A nanobody against a Bet v I/major latex protein from Dioscorea

Picture a methionine, long, flexible and sulfur-bearing, on a helix at the protein's surface. It belongs to our target, a Bet v I/Major latex protein domain-containing protein from Dioscorea, and our binder is a 119-residue nanobody. The binding effects I describe may be plausible, but they and the structures are computed, not measured.

The target sequence: MVVGGFSEELKSSVSPARLWKAAVSHVHIMLPKISPQFVASMEIVQGDGGVGTIKVITFTHAIKELSVLKIHVDEVDEEKFHYKYSVVEGGNPNYESSSYKYKFEPSEDGGCLCKVSGEYKTIGDYEPTEQEKVLGKEGFLNTFMAIDAYLQANPNECA

The starting nanobody: EVQLVESGGGVVQPGGSLRLSCAASGSGLRPRLGAWYRQAPGKQRELVALILNTTGPRSADSVKGRFTISRVNAKDTVYLQMNSLRPEDTALYYCYMFIRGESIVDGYWGQGTLVTVSS

The two are predicted to dock like this:
Amino acid sequence: MVVGGFSEELKSSVSPARLWKAAVSHVHIMLPKISPQFVASMEIVQGDGGVGTIKVITFTHAIKELSVLKIHVDEVDEEKFHYKYSVVEGGNPNYESSSYKYKFEPSEDGGCLCKVSGEYKTIGDYEPTEQEKVLGKEGFLNTFMAIDAYLQANPNECA
Amino acid sequence: EVQLVESGGGVVQPGGSLRLSCAASGSGLRPRLGAWYRQAPGKQRELVALILNTTGPRSADSVKGRFTISRVNAKDTVYLQMNSLRPEDTALYYCYMFIRGESIVDGYWGQGTLVTVSS
């Protein structure tokens, strides 16, 4: 079993509350609007946004190897803006598990210091390729960066 | 600190072309996402095109086949090639980049460059 992951810090001028709304509580509405080139739809198929909620992302043909991603909400703390989800369908088939975390902290200028991380555990002694590691990490980060750019461009959204 | 400088805007007739450029000030920068947005008077700012390290360029449906985003090897400069321009493309065009510095990745906007398409 091989364990790996990443941690990144991203700075944003968008407040923690706005980022939380767009990336967590309303992500199923926002993501198809923000990234229509990559995301065809997103739906909550079980639950109300709390722990145990299941969300399904359907991708466009621009994402060649992945048509659907199903996630399970593991942790939600709306007061501290902590969020964790696990991939339950559509992830790398060589992974036993993979999960992603957000932590949004206020910064001095009214913006946000966004602490984001991901982790995976492989099936057996499978060693992920550099391409597999980059794809998972960059896919997650690119989604967050797109949300941030959209919120800055549209200050009335998720206000 | 990091500043984005757009150039290449101007007045052009319908059917014409323009090439916008956006240069990030500084050295040792590692851009991760580049994008062009536009805002016409009375409208919201909308995504026109983006380029990612991993999946390459994508253009919005409204400009697909006419506008192409690209990046130079140094990764400090992002371009928007705009062909077959139409009056509805008239807008202020903004560059956006997410850039990795020493330890933190941060997003930056340019001040905008005006494109006017009129006969």

Numbering runs sequentially along each chain, with no antibody scheme, which makes that target methionine M145. Every substitution is made in the binder and compared with the parent, the best design so far. We begin without a reliable model of how the two proteins meet.

Trial 1. Carrying L33M, the binder is predicted to bind worse than the parent. This CDR1 substitution trades a branched hydrophobic side chain for a more flexible one. Neither version docks convincingly, so no contact explains the difference.

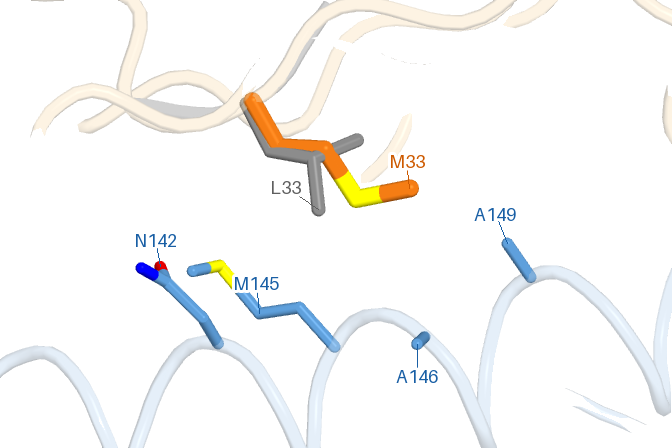
L33M near target N142, M145, A146 and A149, with the old side chain gray, the new one orange and target residues blue. Dashes in these pictures mark polar contacts in a single prediction; the text follows the consensus of the predictions, so the two can differ.

Trial 2. The next mutant is L50Y, and its predicted classification is affinity-reducing. A larger, aromatic side chain enters CDR2, but the binder's placement stays uncertain, and so does the cause.

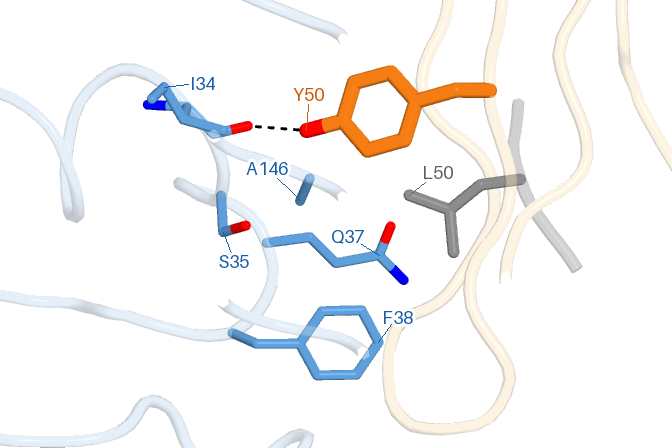
L50Y with target I34, S35, Q37, F38 and A146.

Trial 3. Consider R32K, which tends to worsen modelled binding. Lysine keeps this CDR1 position positive while offering fewer hydrogen-bond donors. With no dependable pose, we cannot say whether that matters.

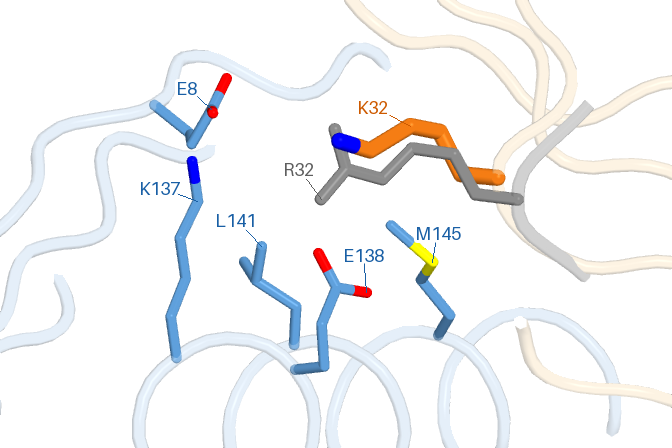
R32K with target E8, K137, E138, L141 and M145.

Trial 4. With F98Y, the binder is expected to bind less well than the parent. The substitution adds a hydroxyl to a CDR3 ring. Again, neither complex is reliable enough to interpret.

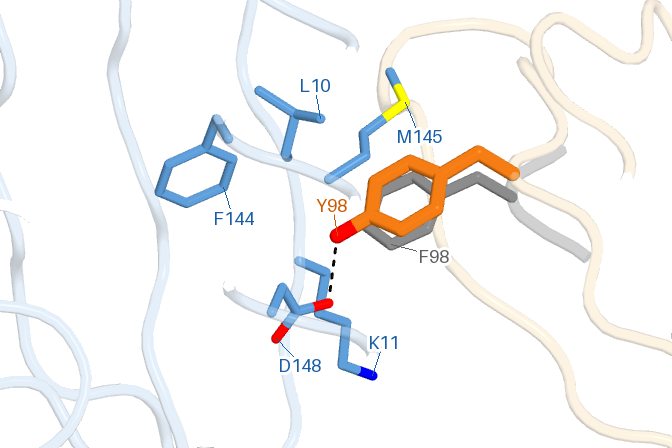
F98Y with target L10, K11, F144, M145 and D148.

Trial 5. For R32W, the computed verdict is reduced affinity. Here CDR1 exchanges a charge for a broad aromatic surface, and the docking remains unresolved. The starting sequence is still the parent.

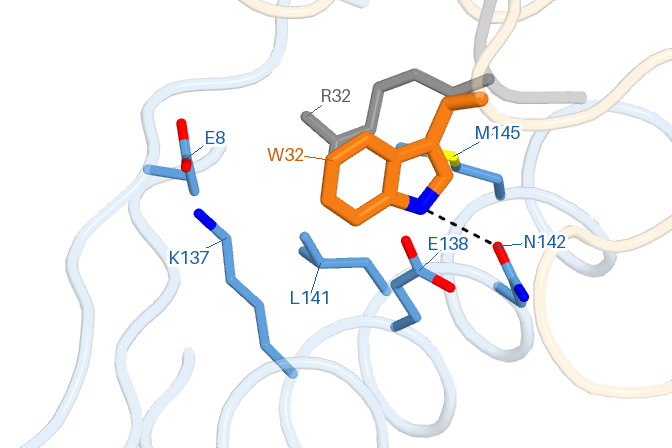
R32W with target E8, K137, E138, L141, N142 and M145.

Trial 6. Consider G107P, which greatly improves predicted binding. For the first time the binder has a well-defined pose, with its new CDR3 proline resting against K11 on a target strand. Glycine allows many backbone conformations and proline few, so the gain may come from stiffening the loop as well as from the contact itself. We carry G107P forward.

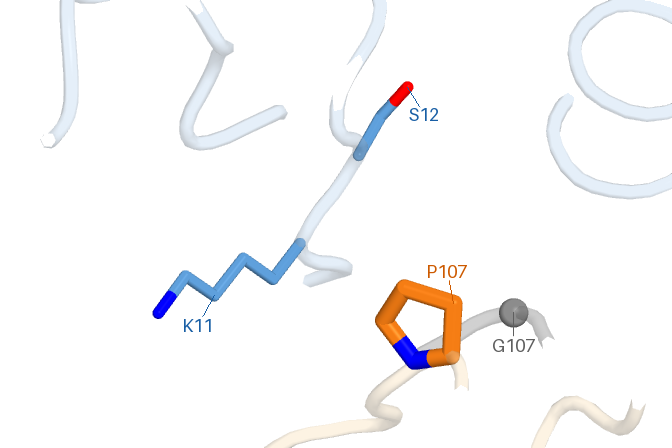
G107P with target K11 and S12.

Trial 7. Carrying G56Y, the binder is predicted to bind far better than the parent. The CDR2 glycine has no consistent partner, whereas tyrosine lies against F38 in a target loop. Meanwhile, binder T55 gives up its own contact with F38, and binder T54 loses a hydrogen bond to target N142. Pairing the aromatic rings apparently outweighs both losses. The parent is now G107P+G56Y.

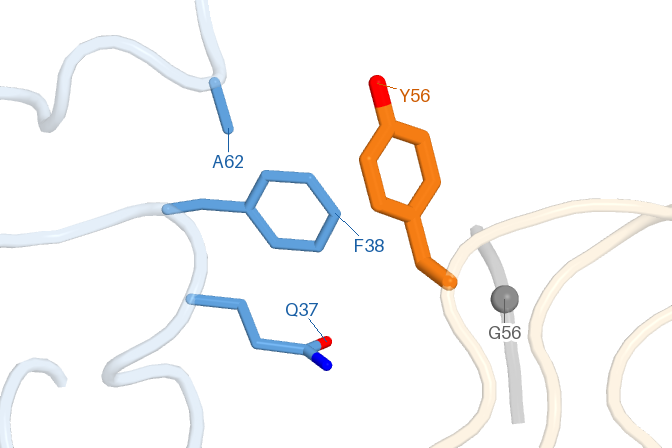
G56Y with target Q37, F38 and A62.

Trial 8. The mutant I104V comes out roughly affinity-neutral in the prediction. In CDR3, isoleucine touches target E9, L10 and L113, while the shorter valine keeps only E9 and L10. Reaching L113 therefore seems dispensable. The parent keeps its isoleucine.

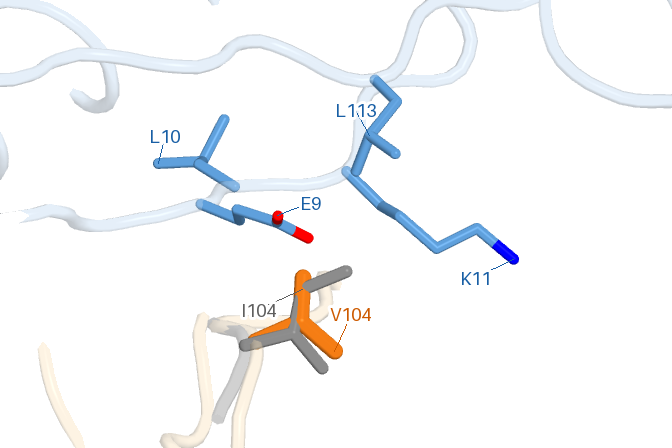
I104V with target E9, L10, K11 and L113.

Trial 9. Take L33G, which sharply worsens modelled binding. In the parent, this CDR1 leucine sits against target M145; with glycine, the complex no longer has a trustworthy pose. Removing the side chain probably costs a hydrophobic contact and may loosen the loop. Methionine also fared worse in the starting design, which hints that shape matters along with hydrophobicity.

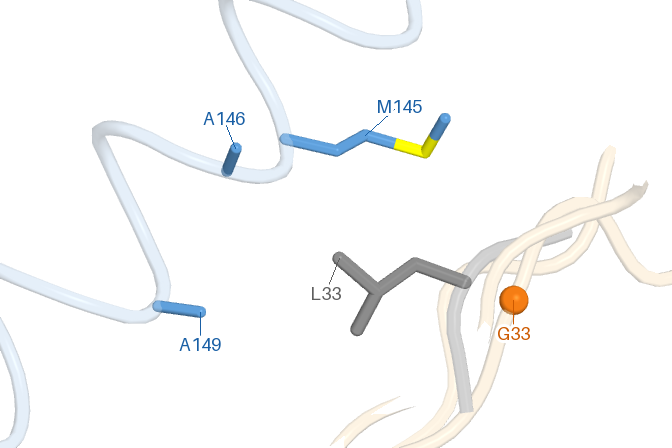
L33G laid onto the earlier design's pose, with target M145, A146 and A149.

Trial 10. Carrying D106S, the binder is expected to bind much like the parent. Aspartate and serine alike only graze target K11. An acid beside a lysine looks attractive, but this CDR3 charge seems to contribute little. The parent is unchanged.

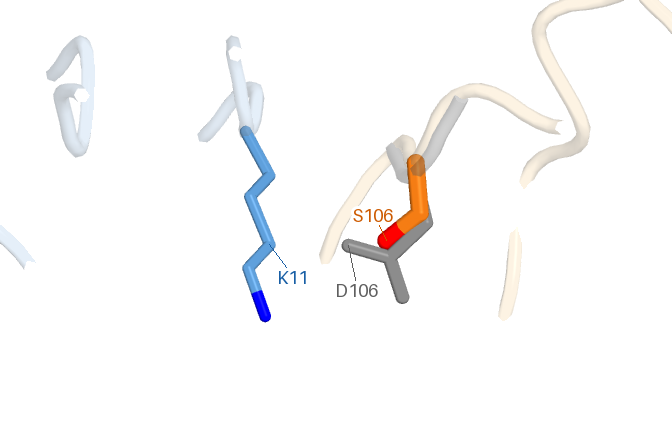
D106S with target K11.

Trial 11. For V105S, the predicted classification is strongly affinity-reducing. The parent's CDR3 valine makes backbone-to-backbone hydrogen bonds with target E9 and K11, much as neighboring strands do in a sheet, and its side chain nestles against target L10 and L141. With serine, no reliable pose remains. Serine could still form those backbone bonds, so I infer that valine's hydrophobic packing and preference for strands help secure the pairing.

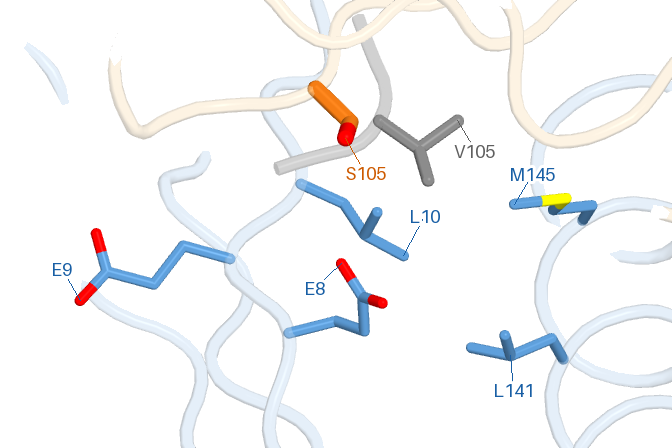
V105S with target E8, E9, L10, L141 and M145.

Trial 12. Consider L33P, which makes computed binding far worse. Leucine's contact with target M145 gives way to an uncertain docking. Proline is nonpolar, but it has less reach and may distort CDR1. Together with glycine and methionine, it suggests a position suited to leucine's particular size and shape.

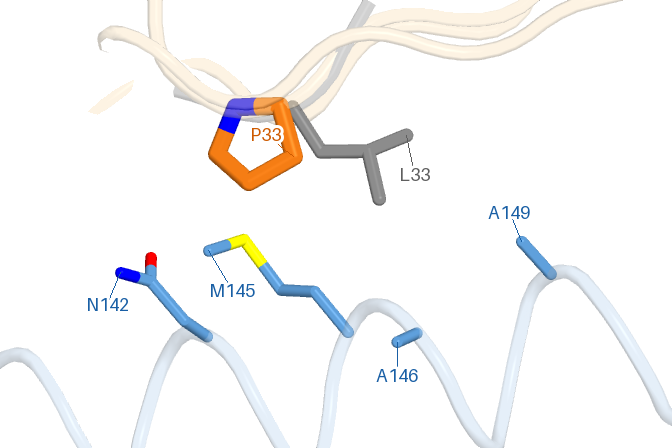
L33P laid onto the earlier design's pose, with target N142, M145, A146 and A149.

Trial 13. With V105P, the binder is predicted to bind much worse than the parent, and its pose becomes indeterminate. Proline lacks the amide hydrogen needed for full backbone pairing with target E9 and K11, and it may also fit poorly against L10 and L141. The residue that helps at binder position 107 is thus disfavored just two places away.

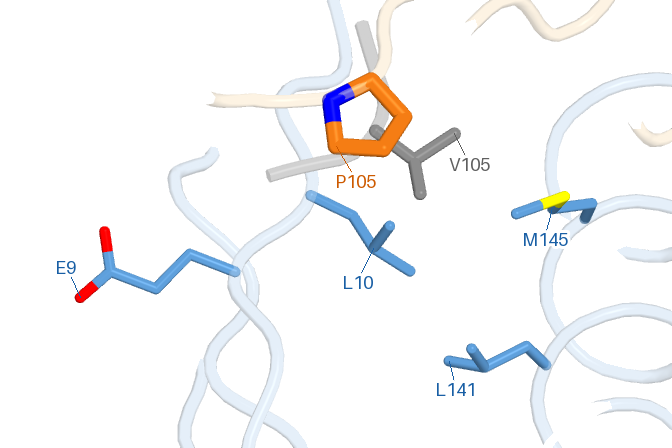
V105P with target E9, L10, L141 and M145.

Trial 14. The mutant F98M is classed as strongly affinity-reducing by the prediction. The CDR3 phenylalanine spans target L10 on the strand and M145 and D148 on the helix, whereas methionine yields no convincing complex. A rigid, flat ring probably fills that space better than a flexible chain. The earlier tyrosine result, though less certain, suggests the ring is best left without a hydroxyl.

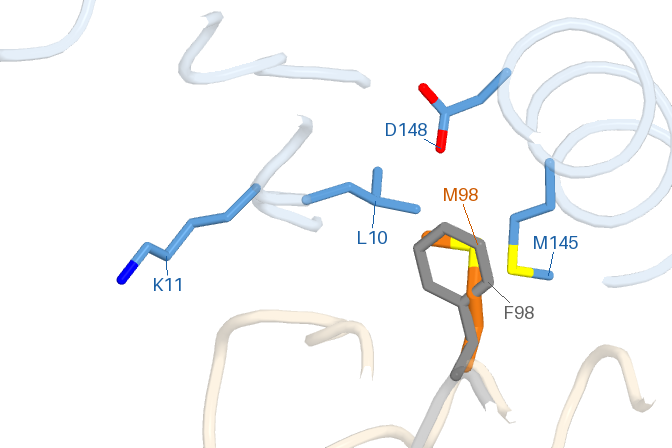
F98M with target L10, K11, M145 and D148.

Trial 15. Consider R32T, which tends to weaken predicted binding. The CDR1 arginine forms a salt bridge with target E138 and leans on M145; threonine retains only the M145 contact. Elsewhere, binder Y96 gains a hydrogen bond to target Q152, binder I104 and D106 engage target K11 by packing and a salt bridge respectively, and binder Y37 loses touch with target A153. The gains apparently fail to cover the losses. Since lysine and tryptophan also fared worse in the starting design, arginine's reach and guanidinium group may matter beyond charge alone.

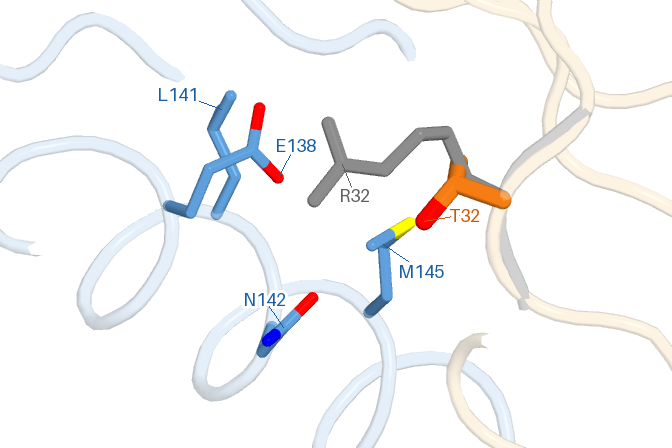
R32T with target E138, L141, N142 and M145.

Trial 16. Carrying R58W, the binder is expected to bind far worse than the parent. The CDR2 arginine hydrogen-bonds to the backbone of target I34 and lies against P36. Tryptophan finds no lasting contact, and a new hydrogen bond from binder Y96 to target Q152 does not compensate. This spot seems to suit a long, flexible donor better than a bulky ring.

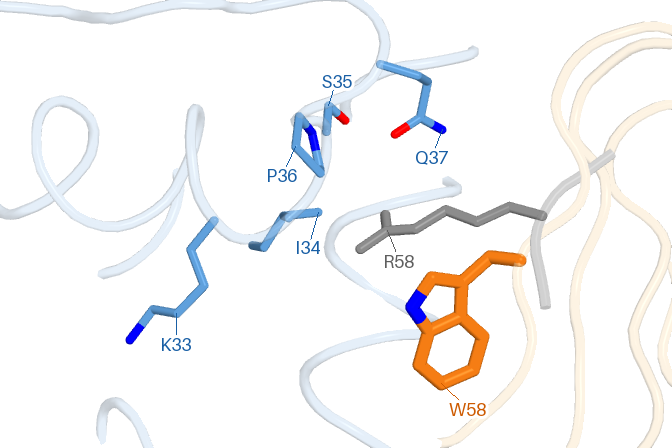
R58W with target K33, I34, S35, P36 and Q37.

The best design overall is G107P+G56Y, with a confidently modelled interface and far better predicted binding than the start.

Its sequence: EVQLVESGGGVVQPGGSLRLSCAASGSGLRPRLGAWYRQAPGKQRELVALILNTTYPRSADSVKGRFTISRVNAKDTVYLQMNSLRPEDTALYYCYMFIRGESIVDPYWGQGTLVTVSS

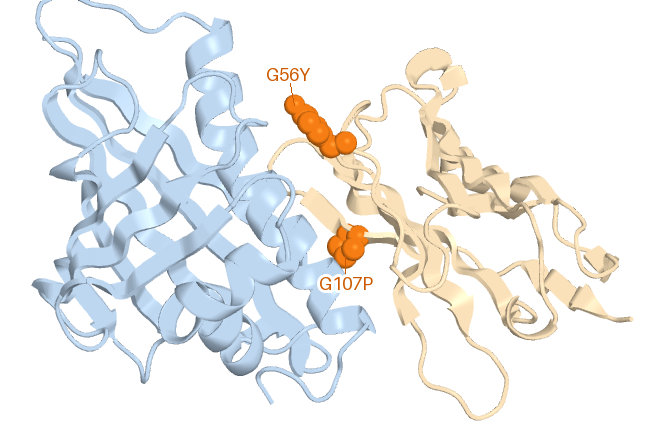
The whole final complex, with the target pale blue, the binder pale orange and the side chains that differ from the start as orange spheres.

So what does this target want? The predictions favor a CDR3 that pairs with the target strand at E9 and K11, with valine at binder position 105 and proline at 107. They favor hydrophobic cover for the target's L10, L141 and M145, supplied by binder V105, F98 and L33. Around that core, they prefer an aromatic ring at binder 56 for target F38, arginine at 32 for target E138, and arginine at 58 for the backbone of target I34. Binder Y37, R45, Y96 and R100 add polar contacts to target A149, Q152, D148 and E8 respectively, though no trial tests them.

Binder positions 104 and 106 appear to tolerate modest changes. The predictions argue against serine or proline at 105, shortening the leucine at 33, giving up the ring at 98, and replacing the arginine at 32 or 58.